# Mutational analysis of a minibinder designed against shikimate kinase

Target, shikimate kinase from Alphaproteobacteria: MLMLNSEVIKPYYEKITLIGMMGTGKSKFGRQIANILKFNFYDVDNIIEKEFNMTIKELFQEHGEFYFRRIEKKTINNLILKINKNKEKVIISLGGGGFDNEETRELLLKNTNVIWLNTPLDVLVQRVGDGSKRPMIKGKTRESIMQLLKIRTKYYSLCHNQINTDKLNQNQITEKLIDIISNQSNILIK

Starting 63-residue minibinder: MEEDFEKMTDAELAIYLVLLEYPEGYGGDEEKIKKIREILKERHPKLDPSASAEFILEYFLFR

Computed backbone of the complex, before any changes:
């Protein structure tokens, strides 16, 4: 039996992918959990930025969405091949739209335990702000983010495990992540 | 045409584009959608002309 306290954690799953909207803290929690478990940590967006010496925004401006999605897919594929070849124990943080692509999604589901950090709409809206000072647009920011979330949720919901972060503090989210990773029989405590 | 899209920021255009492309919101208005996409293409010539409204929103609002 795995213990859920800090003494000894014996992971049942050794390859983890964190998915969810931007602003959910995927990279923060992923790095923290990787440190606790002594896993390698990979942020796919950071890998891309380092390879191209460009921010994601700059890469979009220079090459567009189609090019970026192709690079993202290739980066994920190469990362999975490396992880499997080296038998690495890993936490992967995926960009907010990276799970939309069917081939990428199937690859990650087959090779990793995919955990969705489901962040409430109101939190996402607060992170973005109002988007405009114009009266006609000011109330529409929340609605546009809701539409993006609806589109992405149909893909995120194909995950193996979900954590609803509503009303959870950082320690509680970390504990739930560790519970999922150490679960021997996929029996979820919550 | 009542809205002056030429004066809107990229984030404002992206918000409008998502809402116009999802009929439950504002209903489709292909003329406005085309106009907004033309403006964005002029401002960002390397932006993929077939980029989804969702990608455009994420690019200009979240990034």
């Amino acid at each position: 039996m795995l213990m859920l306290n800090s003494e000894v954690i014996k992971p049942y799953y050794e390859k983890i992918t964190l998915i969810g909207m931007m602003g959910t803290g995927k990279s923060k929690f992923g790095r923290q959990i990787a440190n606790i478990l002594k896993f390698n940590f990979y942020d796919v967006d950071n890998i891309i930025e380092k390879e191209f010496n460009m921010t994601i925004k700059e890469l979009f401006q220079e090459h567009g969405e189609f090019y970026f999605r192709r690079i993202e897919k290739k980066t994920i594929n190469n990362l999975i091949l490396k992880i499997n070849k080296n038998k690495e124990k890993v936490i992967i943080s995926l960009g907010g739209g990276g799970f939309d692509n069917e081939e990428t999604r199937e690859l990650l589901l087959k090779n990793t335990n995919v955990i969705w950090l489901n962040t409430p709409l109101d939190v996402l809206v607060q992170r973005v702000g109002d988007g405009s000072k114009r009266p006609m647009i000011k109330g529409k920011t929340r609605e546009s983010i809701m539409q993006l979330l609806k589109i992405r949720t149909k893909y995120y919901s194909l995950c193996h495990n979900q954590i609803n972060t509503d009303k959870l503090n950082q320690n509680q989210i970390t504990e739930k992540l560790i519970d999922i990773i150490s679960n021997q029989s996929n029996i979820l405590i919550k | 045409m009542e809205e002056d899209f030429e004066k809107m920021t990229d984030a404002e255009l992206a918000i409008y584009l998502v809402l116009l492309e999802y009929p439950e919101g504002y209903g489709g208005d292909e003329e406005k959608i085309k106009k907004i996409r033309e403006i964005l293409k002029e401002r960002h010539p390397k932006l993929d002309p077939s980029a989804s409204a969702e990608f455009i929103l994420e690019y200009f609002l979240f990034r």

The site spanned two mostly helical target segments, Ile56–Arg69 and Val128–Arg152, together with Met22. The binder's first helix lay against the later segment, and its third helix bridged both. All structures and outcomes below were computed, not measured in an assay.

Each design was compared with the template, the best design up to that point. Mutated residues belong to the binder and their contact partners to the target.

## 1. K7Q and Y22W

Lys7 hydrogen-bonded through its backbone to Arg134, and Tyr22 rested on Gln147 and Ile151. With K7Q and Y22W, the modelled interface was about as good as before, and the template was kept. Gln7 preserved the backbone bond, which needs no particular side chain. Trp22 kept the packing and added a hydrogen bond to Gln147, without evident benefit.

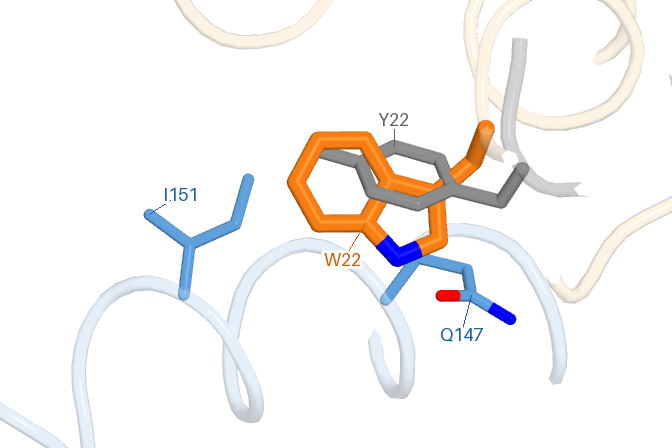
Y22W beside Gln147 and Ile151, with the old side chain gray, the new one orange and target residues blue. In every panel, a dashed line is a polar contact in that particular model; the description keeps to bonds found in a majority of the models.

## 2. E3T, I15V, Y26R and E54W

Glu3 grazed Met136, while Ile15 lay against Ile137, Lys140, Thr141 and Ser144. Tyr26 hydrogen-bonded to Lys140, and Glu54 touched Leu148 and Ile151. Mutating all four gave a poorer predicted binder with no reliable placement. Arg26 may have been repelled by Lys140, or Trp54 may have been too bulky.

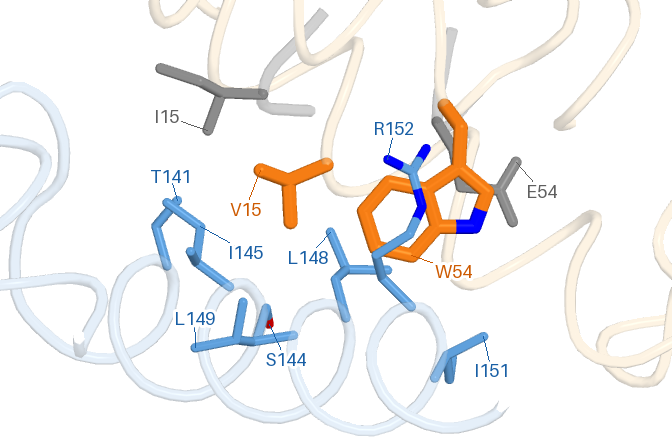
I15V and E54W with target Thr141, Ser144, Leu148 and Ile151.

## 3. K7R, V18A, Y26W and F55M

Lys7 and Tyr26 bonded to Arg134 and Lys140, respectively. Val18 contacted Ser144 and Gln147, and Phe55 sat against Phe60, Glu65 and Arg69. The modelled interface deteriorated when these were replaced, leaving the binding mode uncertain. Ala18 and Met55 plausibly offered less packing surface, though neither was tested alone.

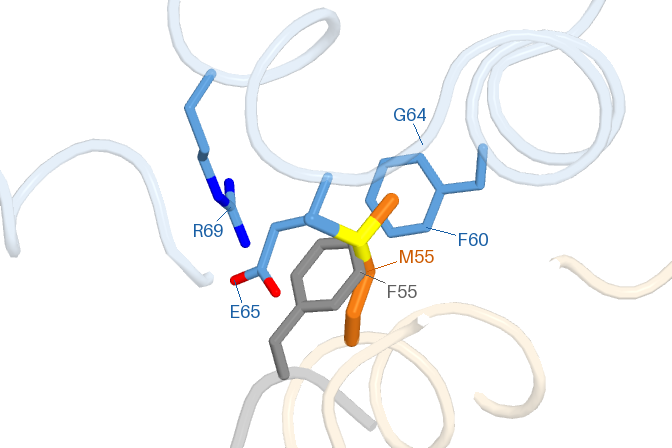
F55M with target Phe60, Gly64, Glu65 and Arg69.

## 4. E12L, L19V, Y22W and R63V

Glu12 formed a salt bridge with Arg134, and Arg63 one with Asp45. Leu19 covered Lys140, Glu143 and Ser144, and Tyr22 met Gln147 and Ile151. The mutant was a poorer predicted binder and could not be positioned with confidence. Since Trp22 had been tolerated earlier, suspicion fell on the shortened residue 19 or the combined loss of charge pairs.

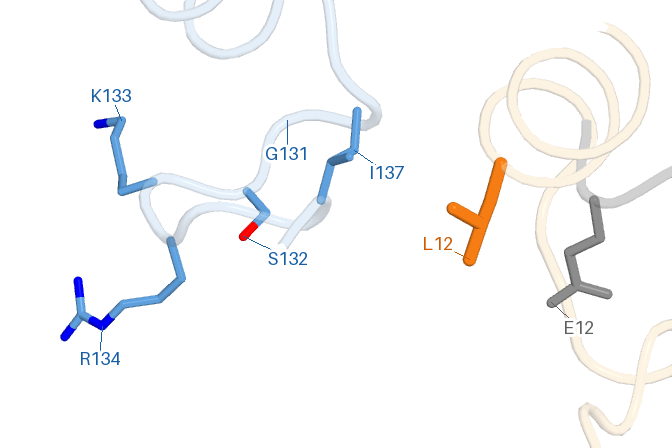
E12L with target Ser132, Arg134 and Ile137.

## 5. I15V, E24K, A51D and R63H

Ile15 touched Ile137, Lys140, Thr141 and Ser144, whereas Glu24 had no stable partner and Ala51 only brushed Glu65. Arg63 contacted Met22, Ile56 and Asp45. The modelled interface was essentially unchanged in quality, so the template stayed.

Asp51 hydrogen-bonded to the Glu65 backbone despite their like charges. Val15 lost Ile137, His63 kept only Met22, and binder residues 7 and 8 lost their contacts. Gains and losses may have cancelled.

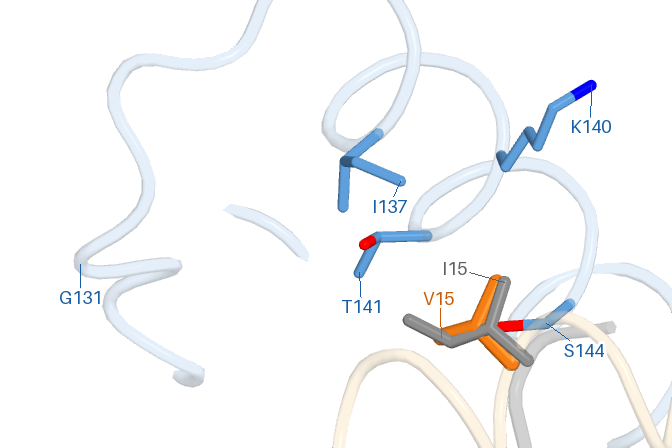
I15V with target Ile137, Lys140, Thr141 and Ser144.

## 6. E12Q and F62S

Glu12 bonded to Ser132 and Arg134, and Phe62 nestled among Met22, Val128, Ile145 and Leu148. After both mutations the modelled interface deteriorated, and no dependable complex emerged. A small, polar serine would leave that hydrophobic pocket unfilled, a likely cause, although Gln12 also removed a charge.

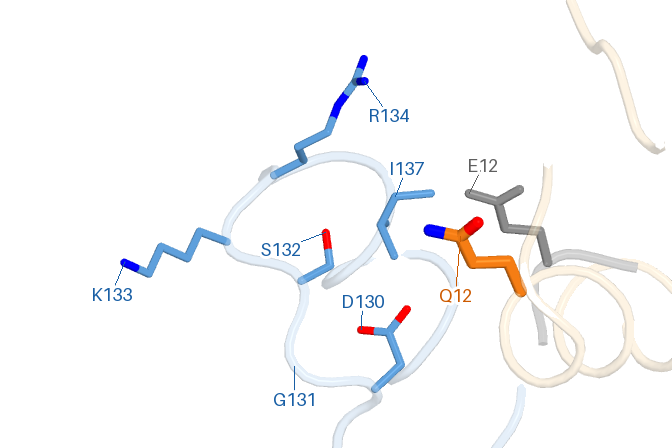
E12Q with target Ser132, Arg134 and Ile137.

## 7. V18F and Y59M

Val18 contacted Ser144 and Gln147. Tyr59 lay on Lys57, Phe60 and Gln61, hydrogen-bonding to the last. Replacing both produced a far better predicted binder, which became the template.

Phe18 extended to Leu148 and Ile151, and Met59 settled against Ile56 and Phe60. Binder Glu54 also gained a salt bridge to Arg152, and the binder's own Phe60 reached target Lys57. Fuller burial of nonpolar surface probably outweighed the lost hydrogen bond, but the two mutations' shares were not separated.

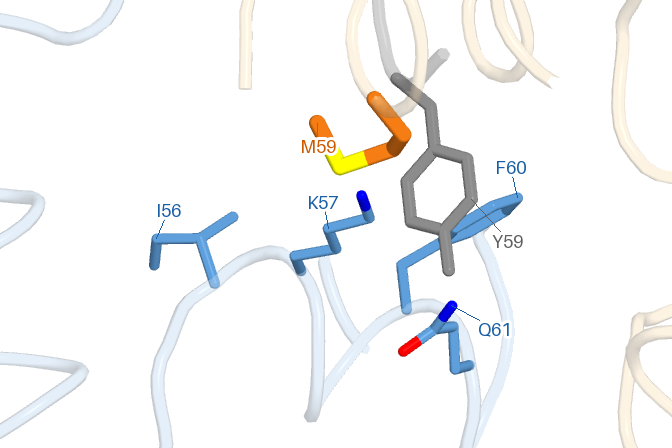
Y59M with target Ile56, Lys57, Phe60 and Gln61.

## 8. F18V, L47Y, M59Y and R63H

Phe18 spanned Ser144, Gln147, Leu148 and Ile151. Leu47 and Met59 both touched Phe60, and Arg63 paired with Asp45. With these mutated, the modelled interface deteriorated sharply.

Val18 retained only Ser144, Tyr47 found no lasting partner, and His63 met only Met22. Tyr59 regained the Gln61 bond but lost Ile56, while binder Glu54 and Glu58 each lost a salt bridge. Undoing the hydrophobic gains of design 7 was the likeliest explanation.

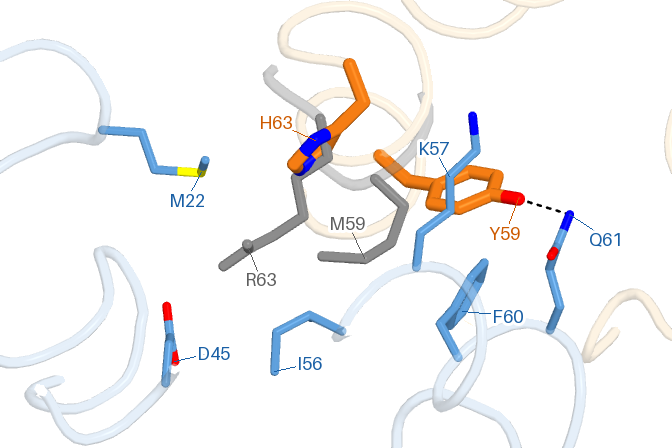
M59Y and R63H with target Met22, Asp45, Ile56, Phe60 and Gln61.

## 9. K7Y, Y16W, D48M and E58D

Lys7 made its backbone bond to Arg134, Tyr16 touched Ile137 and Lys140, and Asp48 skimmed Gly64–Phe66. Glu58 formed salt bridges with Arg69 and Arg152. Changing them yielded a much poorer predicted binder with no well-defined pose. The shorter Asp58 may have failed to reach the arginines, though the other mutations could have contributed.

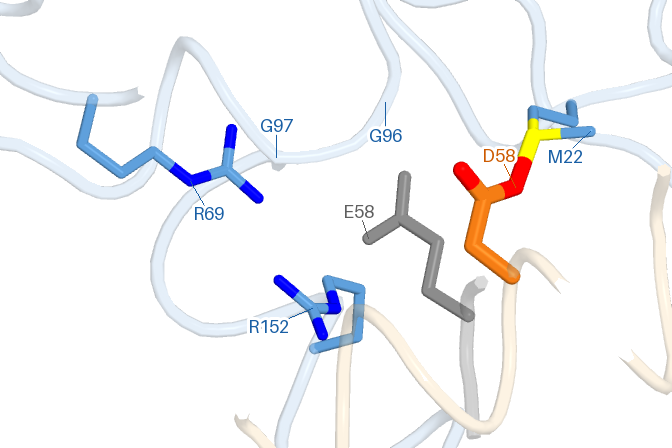
E58D with target Met22, Arg69 and Arg152.

## 10. P23A, S50T, A51D and E54I

Pro23 and Ser50 made no persistent contacts, and Ala51 touched Phe60. Glu54 lay on Leu148, paired with Arg152 but near the like-charged Asp100. The modelled interface improved with these four mutations, and all were carried forward.

Ile54 covered Leu148 and Ile151, Ala23 reached Gln147, Thr50 grazed Glu65, and Asp51 bonded to the Glu65 backbone. A nonpolar residue 54 plausibly suited this patch and relieved repulsion from Asp100, offsetting the lost salt bridge, although its effect was not isolated.

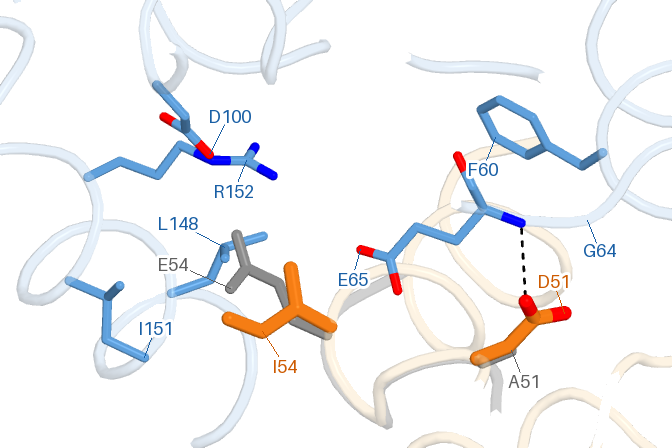
E54I and A51D with target Glu65, Asp100, Leu148, Ile151 and Arg152.

## 11. A23D and F55R

Ala23 touched Gln147, and Phe55 packed against Phe60, Gly64, Glu65 and Phe68. Introducing charges at both gave a far poorer predicted binder, with no trustworthy placement. Arg55 probably suited the aromatic surroundings badly, near the positive Arg69, but Asp23 could not be excluded.

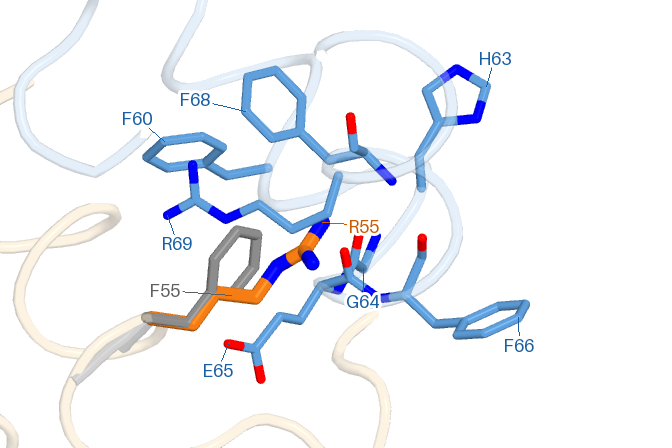
F55R laid onto the template's pose, with target Phe60, Glu65, Phe68 and Arg69.

## 12. M8W, I15E, H44L and S52Y

Met8 and His44 made only glancing contact with Arg134 and Gln61, respectively. Ile15 rested on Lys140 and Thr141, and Ser52 hydrogen-bonded to Glu65. In the mutant, the modelled interface deteriorated severely and the pose was unresolved. Tyrosine may have been too large for the close polar contact at 52, but the cause remained uncertain.

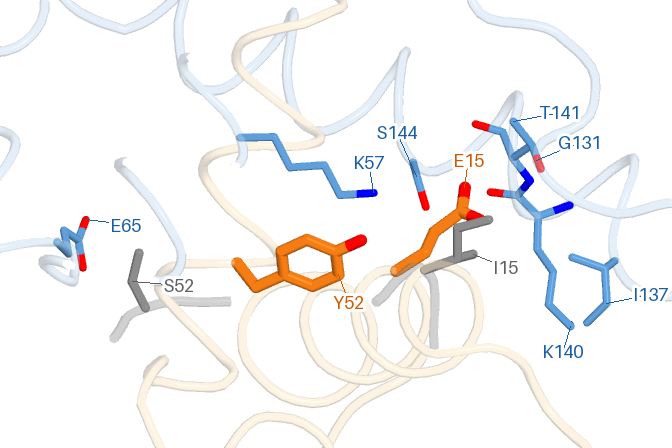
I15E and S52Y laid onto the template's pose, with target Glu65, Lys140 and Thr141.

## 13. I54P and M59Y

Ile54 covered Leu148 and Ile151, while Met59 met Phe60 and Gln61. The double mutant was a much poorer predicted binder. Pro54 scarcely reached Leu148, and binder Phe62 lost that contact. Tyr59 again bonded to Gln61, without rescuing the design. Reduced hydrophobic cover, perhaps with proline disturbing the third helix, offered a plausible reason.

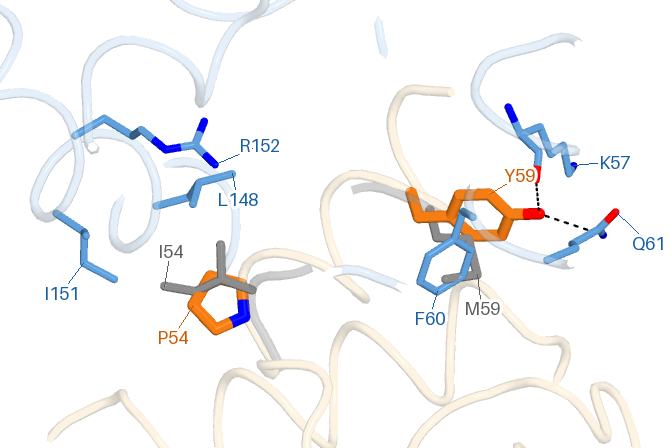
M59Y and I54P with target Lys57, Phe60, Gln61, Leu148 and Ile151.

## 14. E12R, E24R, Y26I and F55L

Glu12 paired with Arg134, Glu24 had no regular partner, and Tyr26 hydrogen-bonded to Lys140 and Glu143. Phe55 lay against Phe60 and Phe68. Substituting them made the modelled interface deteriorate greatly, with no credible pose. Arg12 could have repelled Arg134, Ile26 lacked a hydroxyl, and Leu55 lacked a ring; any of these might have mattered.

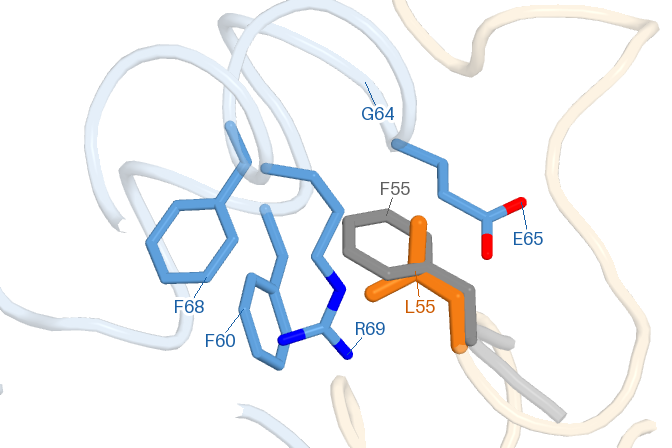
F55L laid onto the template's pose, with target Phe60, Glu65 and Phe68.

## 15. I15E, G25T, E30P and R63H

Ile15 touched Lys140 and Thr141, whereas Gly25 and Glu30 made no sustained contact. Arg63 met Met22, Ile56 and Lys57 and paired with Asp45. The resulting design was a better predicted binder and replaced the template.

Glu15 added Ser144 and a hydrogen bond to Thr141, and His63 lay on Ile56, Lys57 and Phe60. Thr25 brushed Glu143, Pro30 stayed clear, and binder Glu12 disengaged. Glutamate may have suited its polar neighbours, but I15E and R63H had each appeared in poorer designs, so any benefit seemed to depend on context.

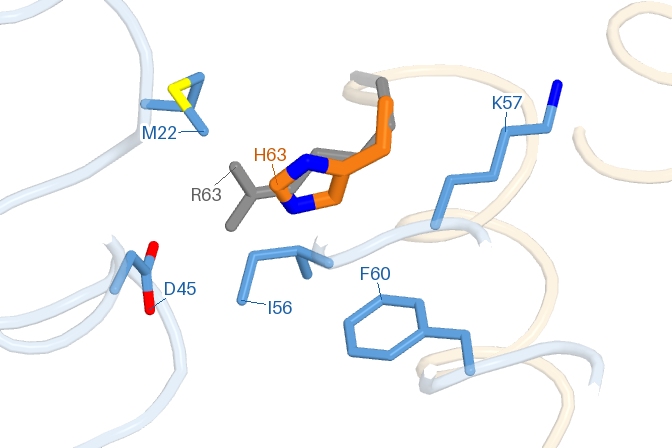
R63H with target Met22, Asp45, Ile56, Lys57 and Phe60.

## 16. E12L, L19F, F55E and F62L

Glu12 now lacked a steady partner, and Leu19 covered Lys140, Glu143, Ser144 and Gln147. Phe55 adjoined Phe60, Glu65 and Phe68, and Phe62 occupied the Met22 pocket. Mutating these gave a far poorer predicted binder that could not be placed reliably. Losing both rings probably mattered, and Glu55 would also have faced the like-charged Glu65.

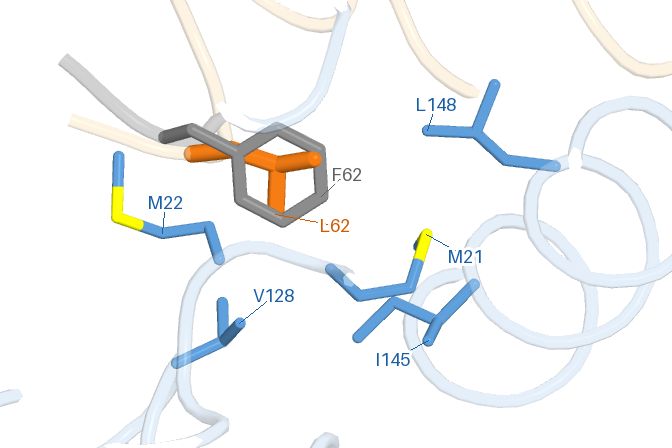
F62L laid onto the template's pose, with target Met22, Val128, Ile145 and Leu148.

## 17. D51E and F62I

Asp51 bonded to the Glu65 backbone, and Phe62 contacted Met22, Val128, Ile145 and Leu148. On replacing both, the modelled interface deteriorated substantially. Glu51 kept the bond, though binder Ser52 lost its backbone bond to Glu65. Ile62 reached only Met22, suggesting that the smaller, branched side chain underfilled the pocket.

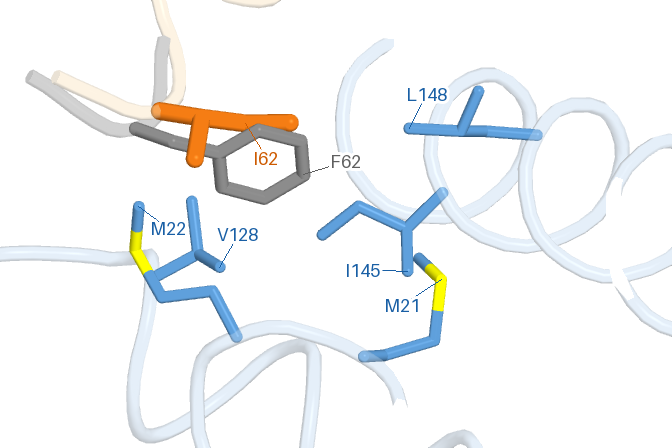
F62I with target Met22, Val128, Ile145 and Leu148.

## Final design and the target's preferences

Design 15 was the best overall, combining the mutations of designs 7, 10 and 15. It was a far better predicted binder than the starting sequence, with a confidently modelled interface.

Final sequence: MEEDFEKMTDAELAEYLFLLEYAETYGGDPEKIKKIREILKERHPKLDPTDSAIFILEMFLFH

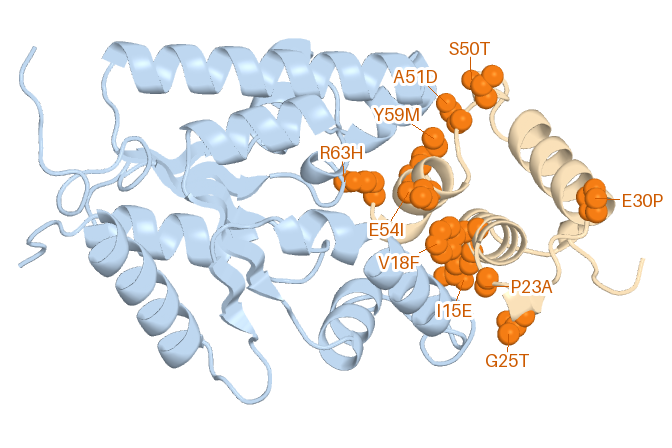
The final complex, with the target pale blue, the binder pale orange and side chains differing from the start as orange spheres.

The predictions favored a hydrophobic centre, although mutations were always tested in groups. Binder Phe62 filled the pocket of target Met22, Val128, Ile145 and Leu148, and binder Phe55 met target Phe60 and Phe68. Every design replacing either ring fared worse. The best designs also placed Phe18 and Ile54 over target Leu148 and Ile151, and a flexible Met59 against target Phe60.

Around this centre, the models favored a long acidic side chain at binder position 58 for target Arg69 and Arg152, and small polar residues at 51 and 52 for target Glu65. Binder Leu19 and Tyr26 were best retained near target Glu143, while positions 15 and 63 accepted varied chemistry. The predictions argued against shrinking or charging the central aromatics, placing proline at 54, or trading hydrophobic packing for a hydrogen bond at 59.